# Reading a nanobody interface on a DUF4240 protein

The target is a DUF4240 domain-containing protein from Puia dinghuensis: MTHSMTNEKNSFEPMDEEKYWQIIDQSLKEGPYQSYQEQYLIHKLRKLSIVEIVKFELRTDELMHNSRTNQLWCAASLLNDGCSDDAFDYFRYWLISRGNKVYHDALKNPDSLIEEIIPNKQYYRFETFGYMAYKVFTEKTGGNLCDYIQDDRKHNKRTNIVFTWSYEEPETMRAICPNLFYELWRR

The starting binder is a nanobody: QVQLVESGGGSVQAGGSLRLSCAASGQISSLFAVGWFRQAPGKEREGVAALFRVLGLLYYADSVKGRFTVSLDNAKNTVYLQMNSLKPEDTALYYCAALKDDSLSWMNPDDLDYWGQGTQVTVSA

Backbone model:
């Protein structure tokens, strides 16, 4: 039988939410570019313990799960002029990167993202945010963080959403996000 | 404080097997990770296998995956490396090593807290 070693995965709680947001909120002070924020976050992750890196990713996964909503997808579609499944993942990483207040205001009312519009910005997405903890975990352990994180959490990101809006019926989008619609709808 | 002492090295022909043992003077149960590194002549020390106890994970270098098995006997306070299907390129000095806590990196040998003296493994063609 296996020696005292167990193959137990995902045994930790997500990072304390206040600590997580302190890291994210601080990263916003690193300048106007997403690349500066990414460099800061990778540097910060390298300073965390291996267990803290796991907890950071578990918190990110929970925030990604909780933001996968009908209403936020409508906002993402307005901001990005359409939004596939993958693009919605990248949008939600961007949303997390905006910090505690922006994230939670948008969960409550996605039209609040009107305050986050940047002139001449075409796409609101941060794909590499989702890779940072995986990269640093491999740097420290040689392993793959996917082997640690349980599949049932990843599977929950694939549950069906019942849409109450359609790009082909613009008034349904305006009902959810009136200010974003007014500002961004091109028809 | 933990002292690590390896044993079980030796010479075998290609295709053979050896089992290395690493006896510890302190409780291995208090360590974040314990495992094996190796150093071939003229090469850098490289990680071979590790038990990340707190994570419940095993790590194996690609070059040994499927052939080597790391294990722990808590009662004997001993870490083992079972090496099967040995190849000449496995010839190296093998070290038991441990990382006390998770604040540092297993993949950086300079970060490891405890090292054994090493045991030679020689695999002839």
């Amino acid at each position: 039988m296996t020696h005292s070693m167990t193959n137990e995965k995902n045994s930790f709680e997500p990072m304390d939410e206040e600590k997580y947001w302190q890291i994210i909120d601080q990263s916003l002070k690193e300048g106007p570019y997403q690349s500066y924020q990414e460099q800061y976050l990778i540097h910060k992750l390298r300073k965390l313990s291996i267990v803290e890196i796991v907890k950071f990713e578990l918190r990110t996964d929970e925030l990604m799960h909780n933001s996968r909503t009908n209403q936020l997808w409508c906002a993402a579609s307005l901001l990005n002029d359409g939004c596939s499944d993958d693009a919605f993942d990248y949008f939600r990483y961007w949303l997390i990167s905006r910090g505690n207040k922006v994230y939670h205001d948008a969960l409550k009312n996605p039209d609040s993202l009107i305050e986050e519009i940047i002139p001449n910005k075409q796409y609101y997405r941060f794909e590499t945010f989702g890779y940072m903890a995986y990269k640093v975990f491999t740097e420290k352990t040689g392993g793959n963080l996917c082997d640690y994180i349980q599949d049932d959490r990843k599977h929950n990101k694939r549950t069906n959403i019942v849409f109450t809006w359609s790009y082909e019926e613009p008034e349904t989008m305006r009902a959810i996000c009136p200010n974003l619609f007014y500002e961004l709808w091109r028809r | 404080q933990v002292q690590l002492v390896e044993s079980g090295g030796g010479s075998v022909q290609a295709g053979g097997s050896l089992r290395l043992s690493c006896a510890a003077s302190g409780q291995i149960s208090s360590l974040f990770a314990v495992g094996w590194f190796r150093q071939a002549p003229g090469k850098e020390r490289e990680g071979v296998a590790a038990l990340f106890r707190v994570l419940g994970l095993l790590y194996y270098a690609d070059s040994v995956k499927g052939r080597f098995t790391v294990s722990l006997d808590n009662a004997k306070n001993t870490v083992y490396l079972q090496m099967n299907s040995l190849k000449p390129e496995d010839t190296a000095l093998y070290y038991c090593a441990a990382l006390k806590d998770d604040s540092l990196s297993w993949m950086n040998p300079d970060d490891l807290d405890y090292w054994g003296q090493g045991t030679q493994v020689t695999v002839s063609a």

Residues are numbered sequentially along each chain, without an antibody scheme. All structures and binding outcomes here are computed, and none has been measured.

The nanobody's CDR2 loop covers a hydrophobic patch formed by target Phe12, Phe137 and Tyr148. CDR3 meets target Ser49 to Val51 and a helix end at target Glu139 to Gly142, while CDR1 touches target Ile50. Each design makes swaps in the reference, the best binder so far, which is initially the starting sequence.

## Around target Ile50

Binder Phe32 rests on target Ile50, and binder Ser103 grazes target Ser49 and Lys140. What happens with leucine in place of Phe32 and isoleucine in place of Ser103?

Prediction: The design is expected to bind much more weakly, with no reliable pose to inspect. Losing the ring or crowding CDR3 could be responsible.

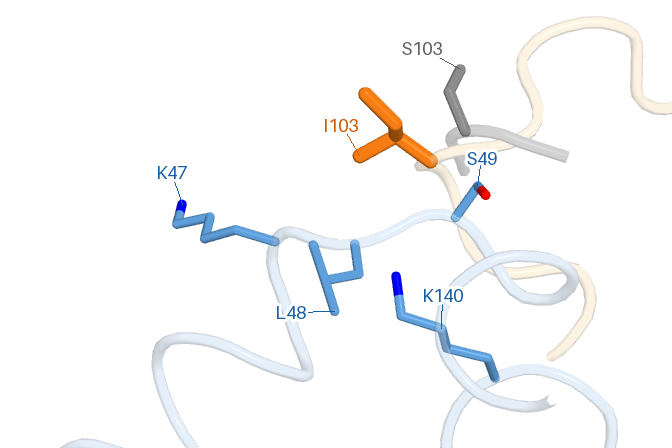
Isoleucine (orange) in place of Ser103 (gray), with target Lys47, Leu48, Ser49 and Lys140 (blue). These views use one predicted model apiece and draw its polar contacts as dashes; some don't hold up in repeat predictions, and the text doesn't count them.

Binder Phe52 lies against target Thr141. How does tyrosine in place of Phe52 fare, together with aspartate in place of Phe32 beside target Ile50?

Prediction: Modelled binding is far weaker, and the nanobody's placement is uncertain. A charge against nonpolar isoleucine is plausibly costly, though the added hydroxyl may also interfere.

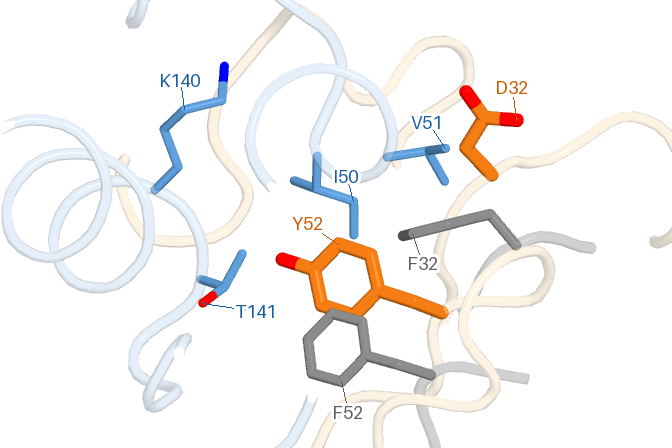
Tyrosine in place of Phe52 and aspartate in place of Phe32, with target Ile50, Val51, Lys140 and Thr141.

## The helix end at target Gly142

Binder Tyr59 sits on target Gly142, while binder Leu104 only brushes target Ile50. What follows from threonine in place of Tyr59 and arginine in place of Leu104?

Prediction: This design is predicted to bind more tightly and becomes the reference, carrying both swaps forward. Thr59 touches target Gly142 and Gly143, Arg104 stays peripheral, and binder Leu57 loses target Tyr148. A short, branched side chain may fit the exposed glycine backbone better, but neither swap can be credited alone.

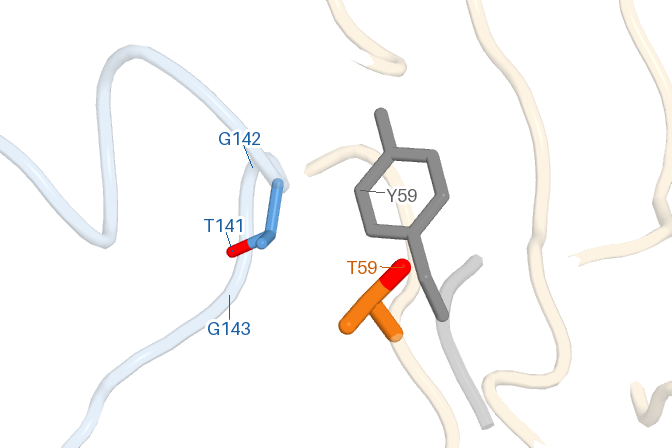
Threonine in place of Tyr59, with target Thr141, Gly142 and Gly143.

Binder Met107 stretches along target Glu139 to Gly142 and shares a backbone hydrogen bond with target Lys140. What about arginine in place of Met107, with tyrosine in place of Thr59 at the glycines?

Prediction: Computed binding is much weaker. Arg107 keeps methionine's contacts, Tyr59 gives up target Gly143, and binder Leu57 regains target Tyr148. These modest changes hardly explain the drop, though partly burying a charge might contribute.

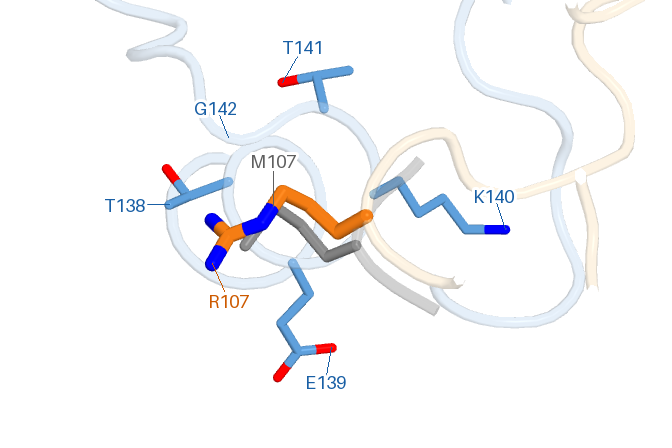
Arginine in place of Met107, with target Thr138 to Gly142.

At the same helix end, what does uncharged glutamine in place of Met107 do, again with tyrosine in place of Thr59?

Prediction: The nanobody is predicted to bind far more weakly. Gln107 adds a hydrogen bond to the backbone of target Thr141 but stops packing against target Lys140. Tyr59 loses target Gly143, and binder Phe32 loses target Val51. A polar amide may be a poor substitute for methionine's nonpolar surface.

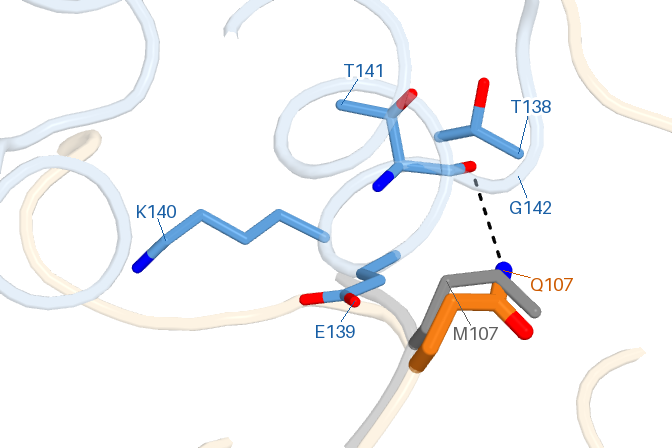
Glutamine in place of Met107, with target Thr138 to Gly142.

Binder Leu55 nestles against target Phe12 and Phe137. How does the interface take tryptophan in place of Leu55, plus tyrosine in place of Met107 at the helix end?

Prediction: Expected binding is much weaker, and no dependable pose emerges. Either ring may be too bulky for its site.

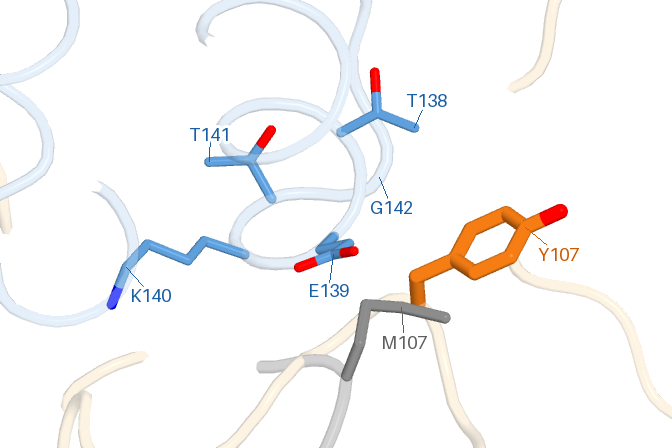
Tyrosine in place of Met107, with target Thr138 to Gly142.

## From target Val51 to the aromatic patch

In the reference, binder Phe32 covers target Ile50 and Val51, and binder Ser103 skims target Ser49. What comes of isoleucine in place of Phe32 and alanine in place of Ser103?

Prediction: This pair is predicted to bind more weakly. Ile32 has no stable contact, although CDR2 picks up target Ile50 and Val51, and Ala103's backbone bonds to target Lys140. Binder Asp102 loses its hold on target Val51, and binder Met107 loses its backbone bond. The ring at position 32 may help seat the neighbouring loops.

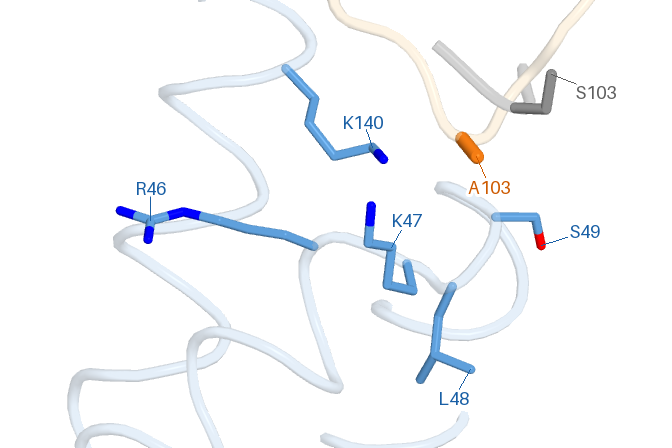
Alanine in place of Ser103, with target Arg46 to Ser49 and Lys140.

Binder Trp106 shares a backbone hydrogen bond with target Lys140. What is the effect of aspartate in place of Trp106, with tyrosine in place of Leu55 on the aromatic patch?

Prediction: Binding is modelled as far weaker, without a trustworthy pose. Tyrosine may crowd the patch, or CDR3 may need a large side chain at 106 to hold its shape.

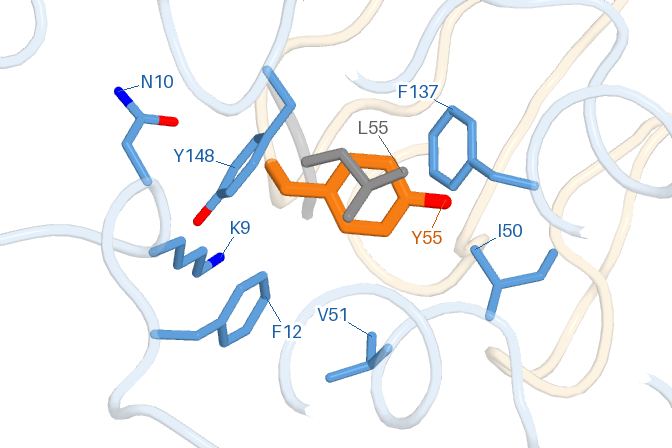
Tyrosine in place of Leu55, overlaid on the reference pose, with target Phe12, Ile50, Val51, Phe137 and Tyr148.

Binder Val54 touches target Phe12. How does isoleucine in place of Val54 fare alongside tyrosine in place of Trp106, a backbone partner of target Lys140?

Prediction: The design is expected to bind more weakly. Both positions keep their contacts, and the backbones of binder Ile54 and Leu55 gain bonds to target Asn10 and Tyr148, respectively. Binder Thr59 loses target Gly143. The contacts offer no clear explanation.

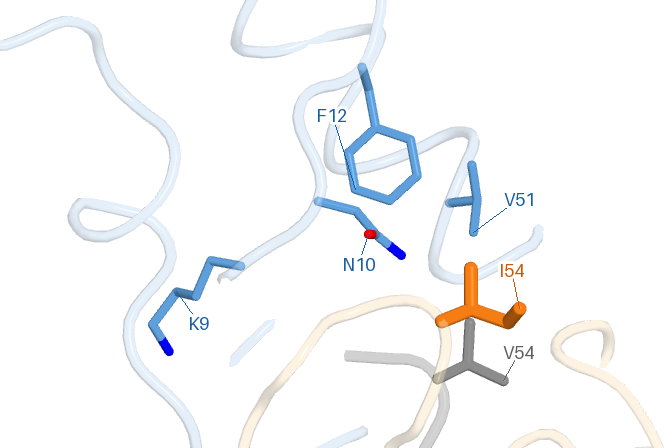
Isoleucine in place of Val54, with target Lys9, Asn10, Phe12 and Val51.

Binder Leu55 and Leu57 both lean on target Phe137. What happens with glutamine in place of Leu55 and serine in place of Leu57?

Prediction: Computed binding is much weaker, and the nanobody cannot be placed with confidence. Polar side chains probably cover the aromatic patch poorly, since they pay a price for leaving water.

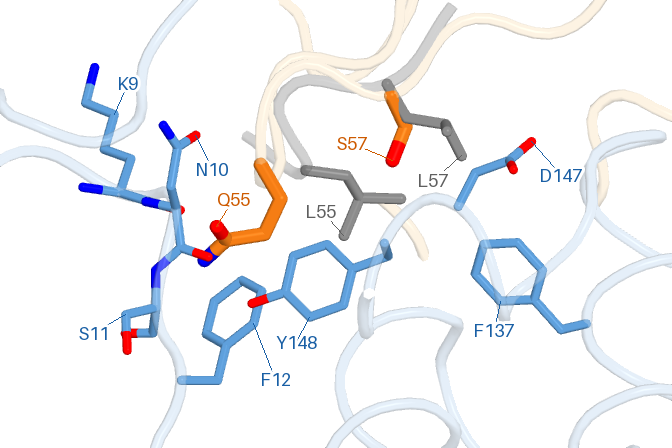
Glutamine in place of Leu55 and serine in place of Leu57, overlaid on the reference pose, with target Phe12, Phe137 and Tyr148.

## CDR3 at target Ser49 and Lys140

Binder Asp102 hydrogen-bonds to target Ser49 and the backbone of target Ile50 and Val51. Binder Ser105 bonds to the backbone of target Lys140. What about phenylalanine in place of Asp102 and leucine in place of Ser105?

Prediction: The nanobody is predicted to bind far more weakly, and its pose shifts. Phe102 meets target Leu48 and Ser49, with a backbone bond to target Lys140, while Leu105 touches target Glu139 and Lys140. The original hydrogen bonds at both positions vanish, and the new packing apparently cannot replace them.

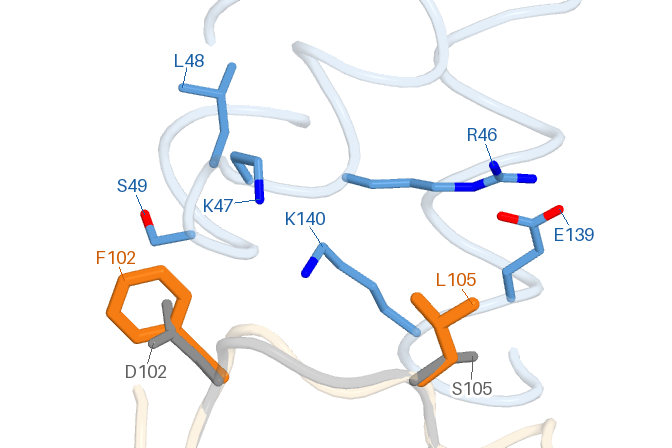
Phenylalanine in place of Asp102 and leucine in place of Ser105, with the reference overlaid on the new pose beside target Leu48, Ser49, Glu139 and Lys140.

Binder Met107 spans target Glu139 to Gly142, and binder Thr59 covers the glycines. What follows from leucine in place of Met107 and tyrosine in place of Thr59?

Prediction: Modelled binding is much weaker. Leu107 keeps the backbone bond but lies against only target Thr141 and Gly142. Tyr59 loses target Gly143, while binder Leu57 regains target Tyr148. Leucine may lack methionine's reach, though tyrosine could share the blame.

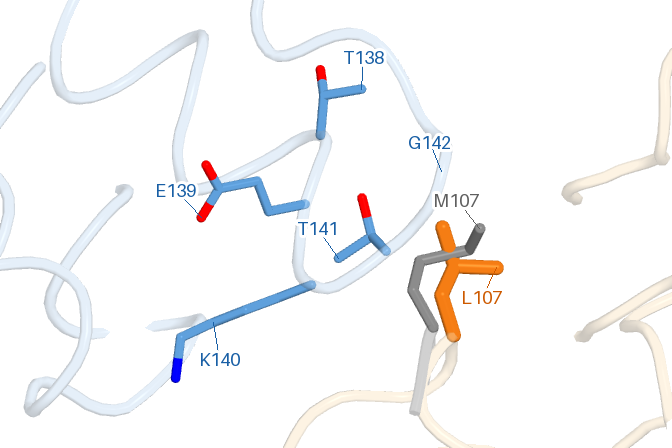
Leucine in place of Met107, with target Thr138 to Gly142.

Binder Leu55 occupies the aromatic patch, and binder Asp102 holds target Ser49 to Val51. How does a design fare with tyrosine in place of Leu55 and leucine in place of Asp102?

Prediction: It is expected to bind far more weakly, with a pose too uncertain to read. Leucine cannot make aspartate's side-chain hydrogen bonds, and tyrosine may again be too large.

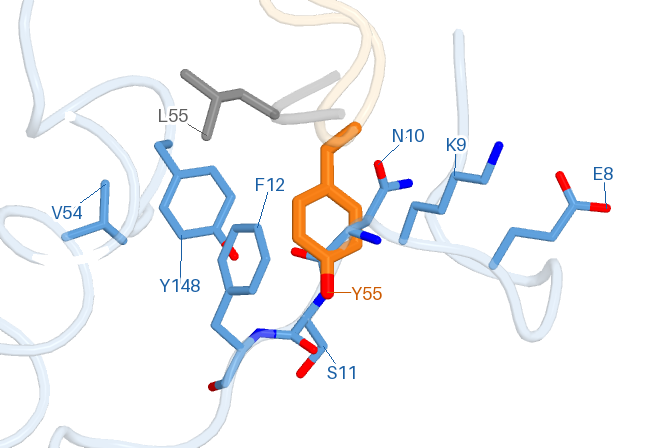
Tyrosine in place of Leu55, overlaid on the reference pose, with target Glu8 to Phe12 and Tyr148.

## Between target Phe12 and Gly143

Binder Val54 meets target Phe12, while binder Met107 lines the helix end. What comes of pairing isoleucine in place of Val54 with leucine in place of Met107?

Prediction: Weaker binding is predicted. CDR2 gains backbone bonds to target Asn10 and Tyr148, but Leu107's packing shrinks to target Thr141. Binder Phe32 and Thr59 lose target Val51 and Gly143, respectively. The lost packing may outweigh the added bonds.

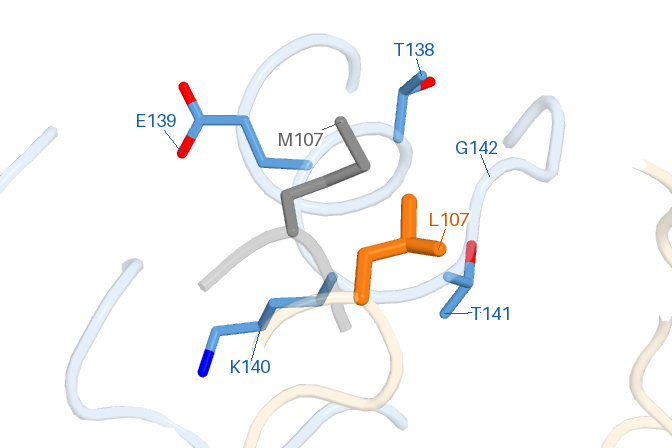
Leucine in place of Met107, with target Thr138 to Gly142.

Binder Leu57 rests on target Phe137, and binder Arg104 just reaches target Ile50. What is the effect of phenylalanine in place of Leu57 and glutamate in place of Arg104?

Prediction: The design is computed to bind more weakly. Its contacts are unchanged and do not reveal whether the larger ring or the reversed charge matters.

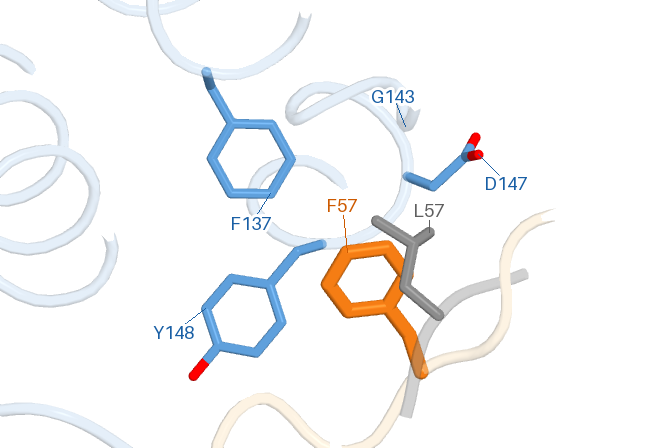
Phenylalanine in place of Leu57, with target Phe137, Gly143, Asp147 and Tyr148.

Binder Leu31 has no lasting target contact, while binder Thr59 lies on target Gly142 and Gly143. What happens with phenylalanine in place of Leu31 and valine in place of Thr59?

Prediction: Modelled binding is stronger, and this design becomes the reference. Val59 retains both glycine contacts, and Phe31 still has no steady partner. Elsewhere, binder Arg53 and Asp73 gain contacts with target Met5 and Thr2, respectively. Valine offers threonine's shape without a hydroxyl to bury, which may help, but an indirect effect of Phe31 is also possible.

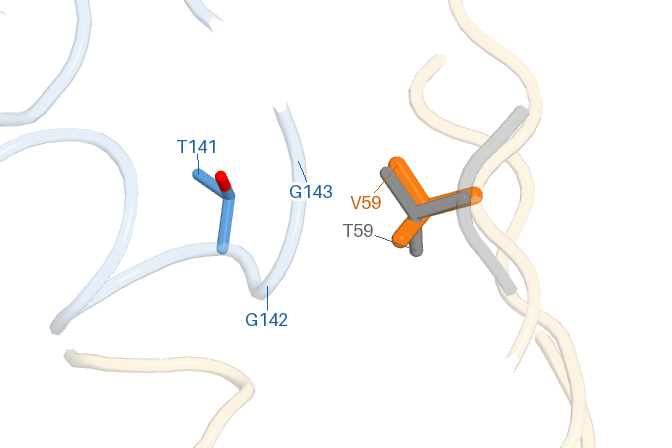
Valine in place of Thr59, with target Thr141, Gly142 and Gly143.

## The whole interface

The best design carries Phe31, Val59 and Arg104, has a confidently modelled interface, and is predicted to bind much more tightly than the start: QVQLVESGGGSVQAGGSLRLSCAASGQISSFFAVGWFRQAPGKEREGVAALFRVLGLLVYADSVKGRFTVSLDNAKNTVYLQMNSLKPEDTALYYCAALKDDSRSWMNPDDLDYWGQGTQVTVSA

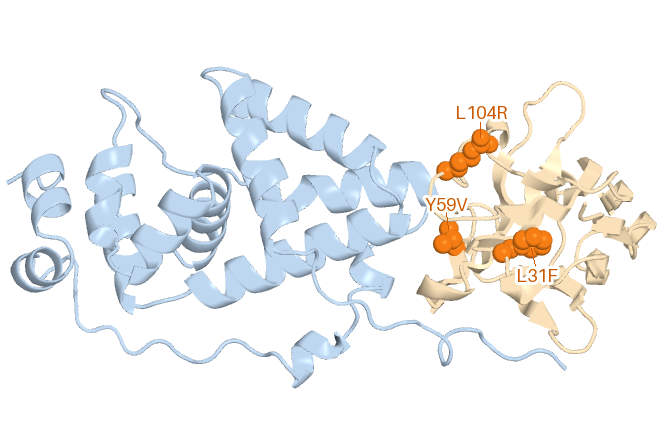
The final complex, with the target pale blue, the binder pale orange and the side chains that differ from the start as orange spheres.

Because the swaps come in pairs, each position's preference is an inference. At the target's aromatic patch, the predictions favor medium-sized aliphatic side chains: binder Val54, Leu55 and Leu57. At target Ser49 to Val51, they favor the ring of binder Phe32 and the hydrogen bonds of binder Asp102.

At the helix end, they favor binder Ser105, Trp106 and Met107 bonding to the backbone of target Lys140, with flexible methionine lying along the surface. A compact, branched side chain at binder position 59 appears to suit the target's glycines.

In the binder, the predictions argue against large rings or polar groups at 55, nonpolar replacements for Asp102, and giving up Phe32 or Met107. Extra hydrogen bonds do not ensure tighter predicted binding when existing packing is lost.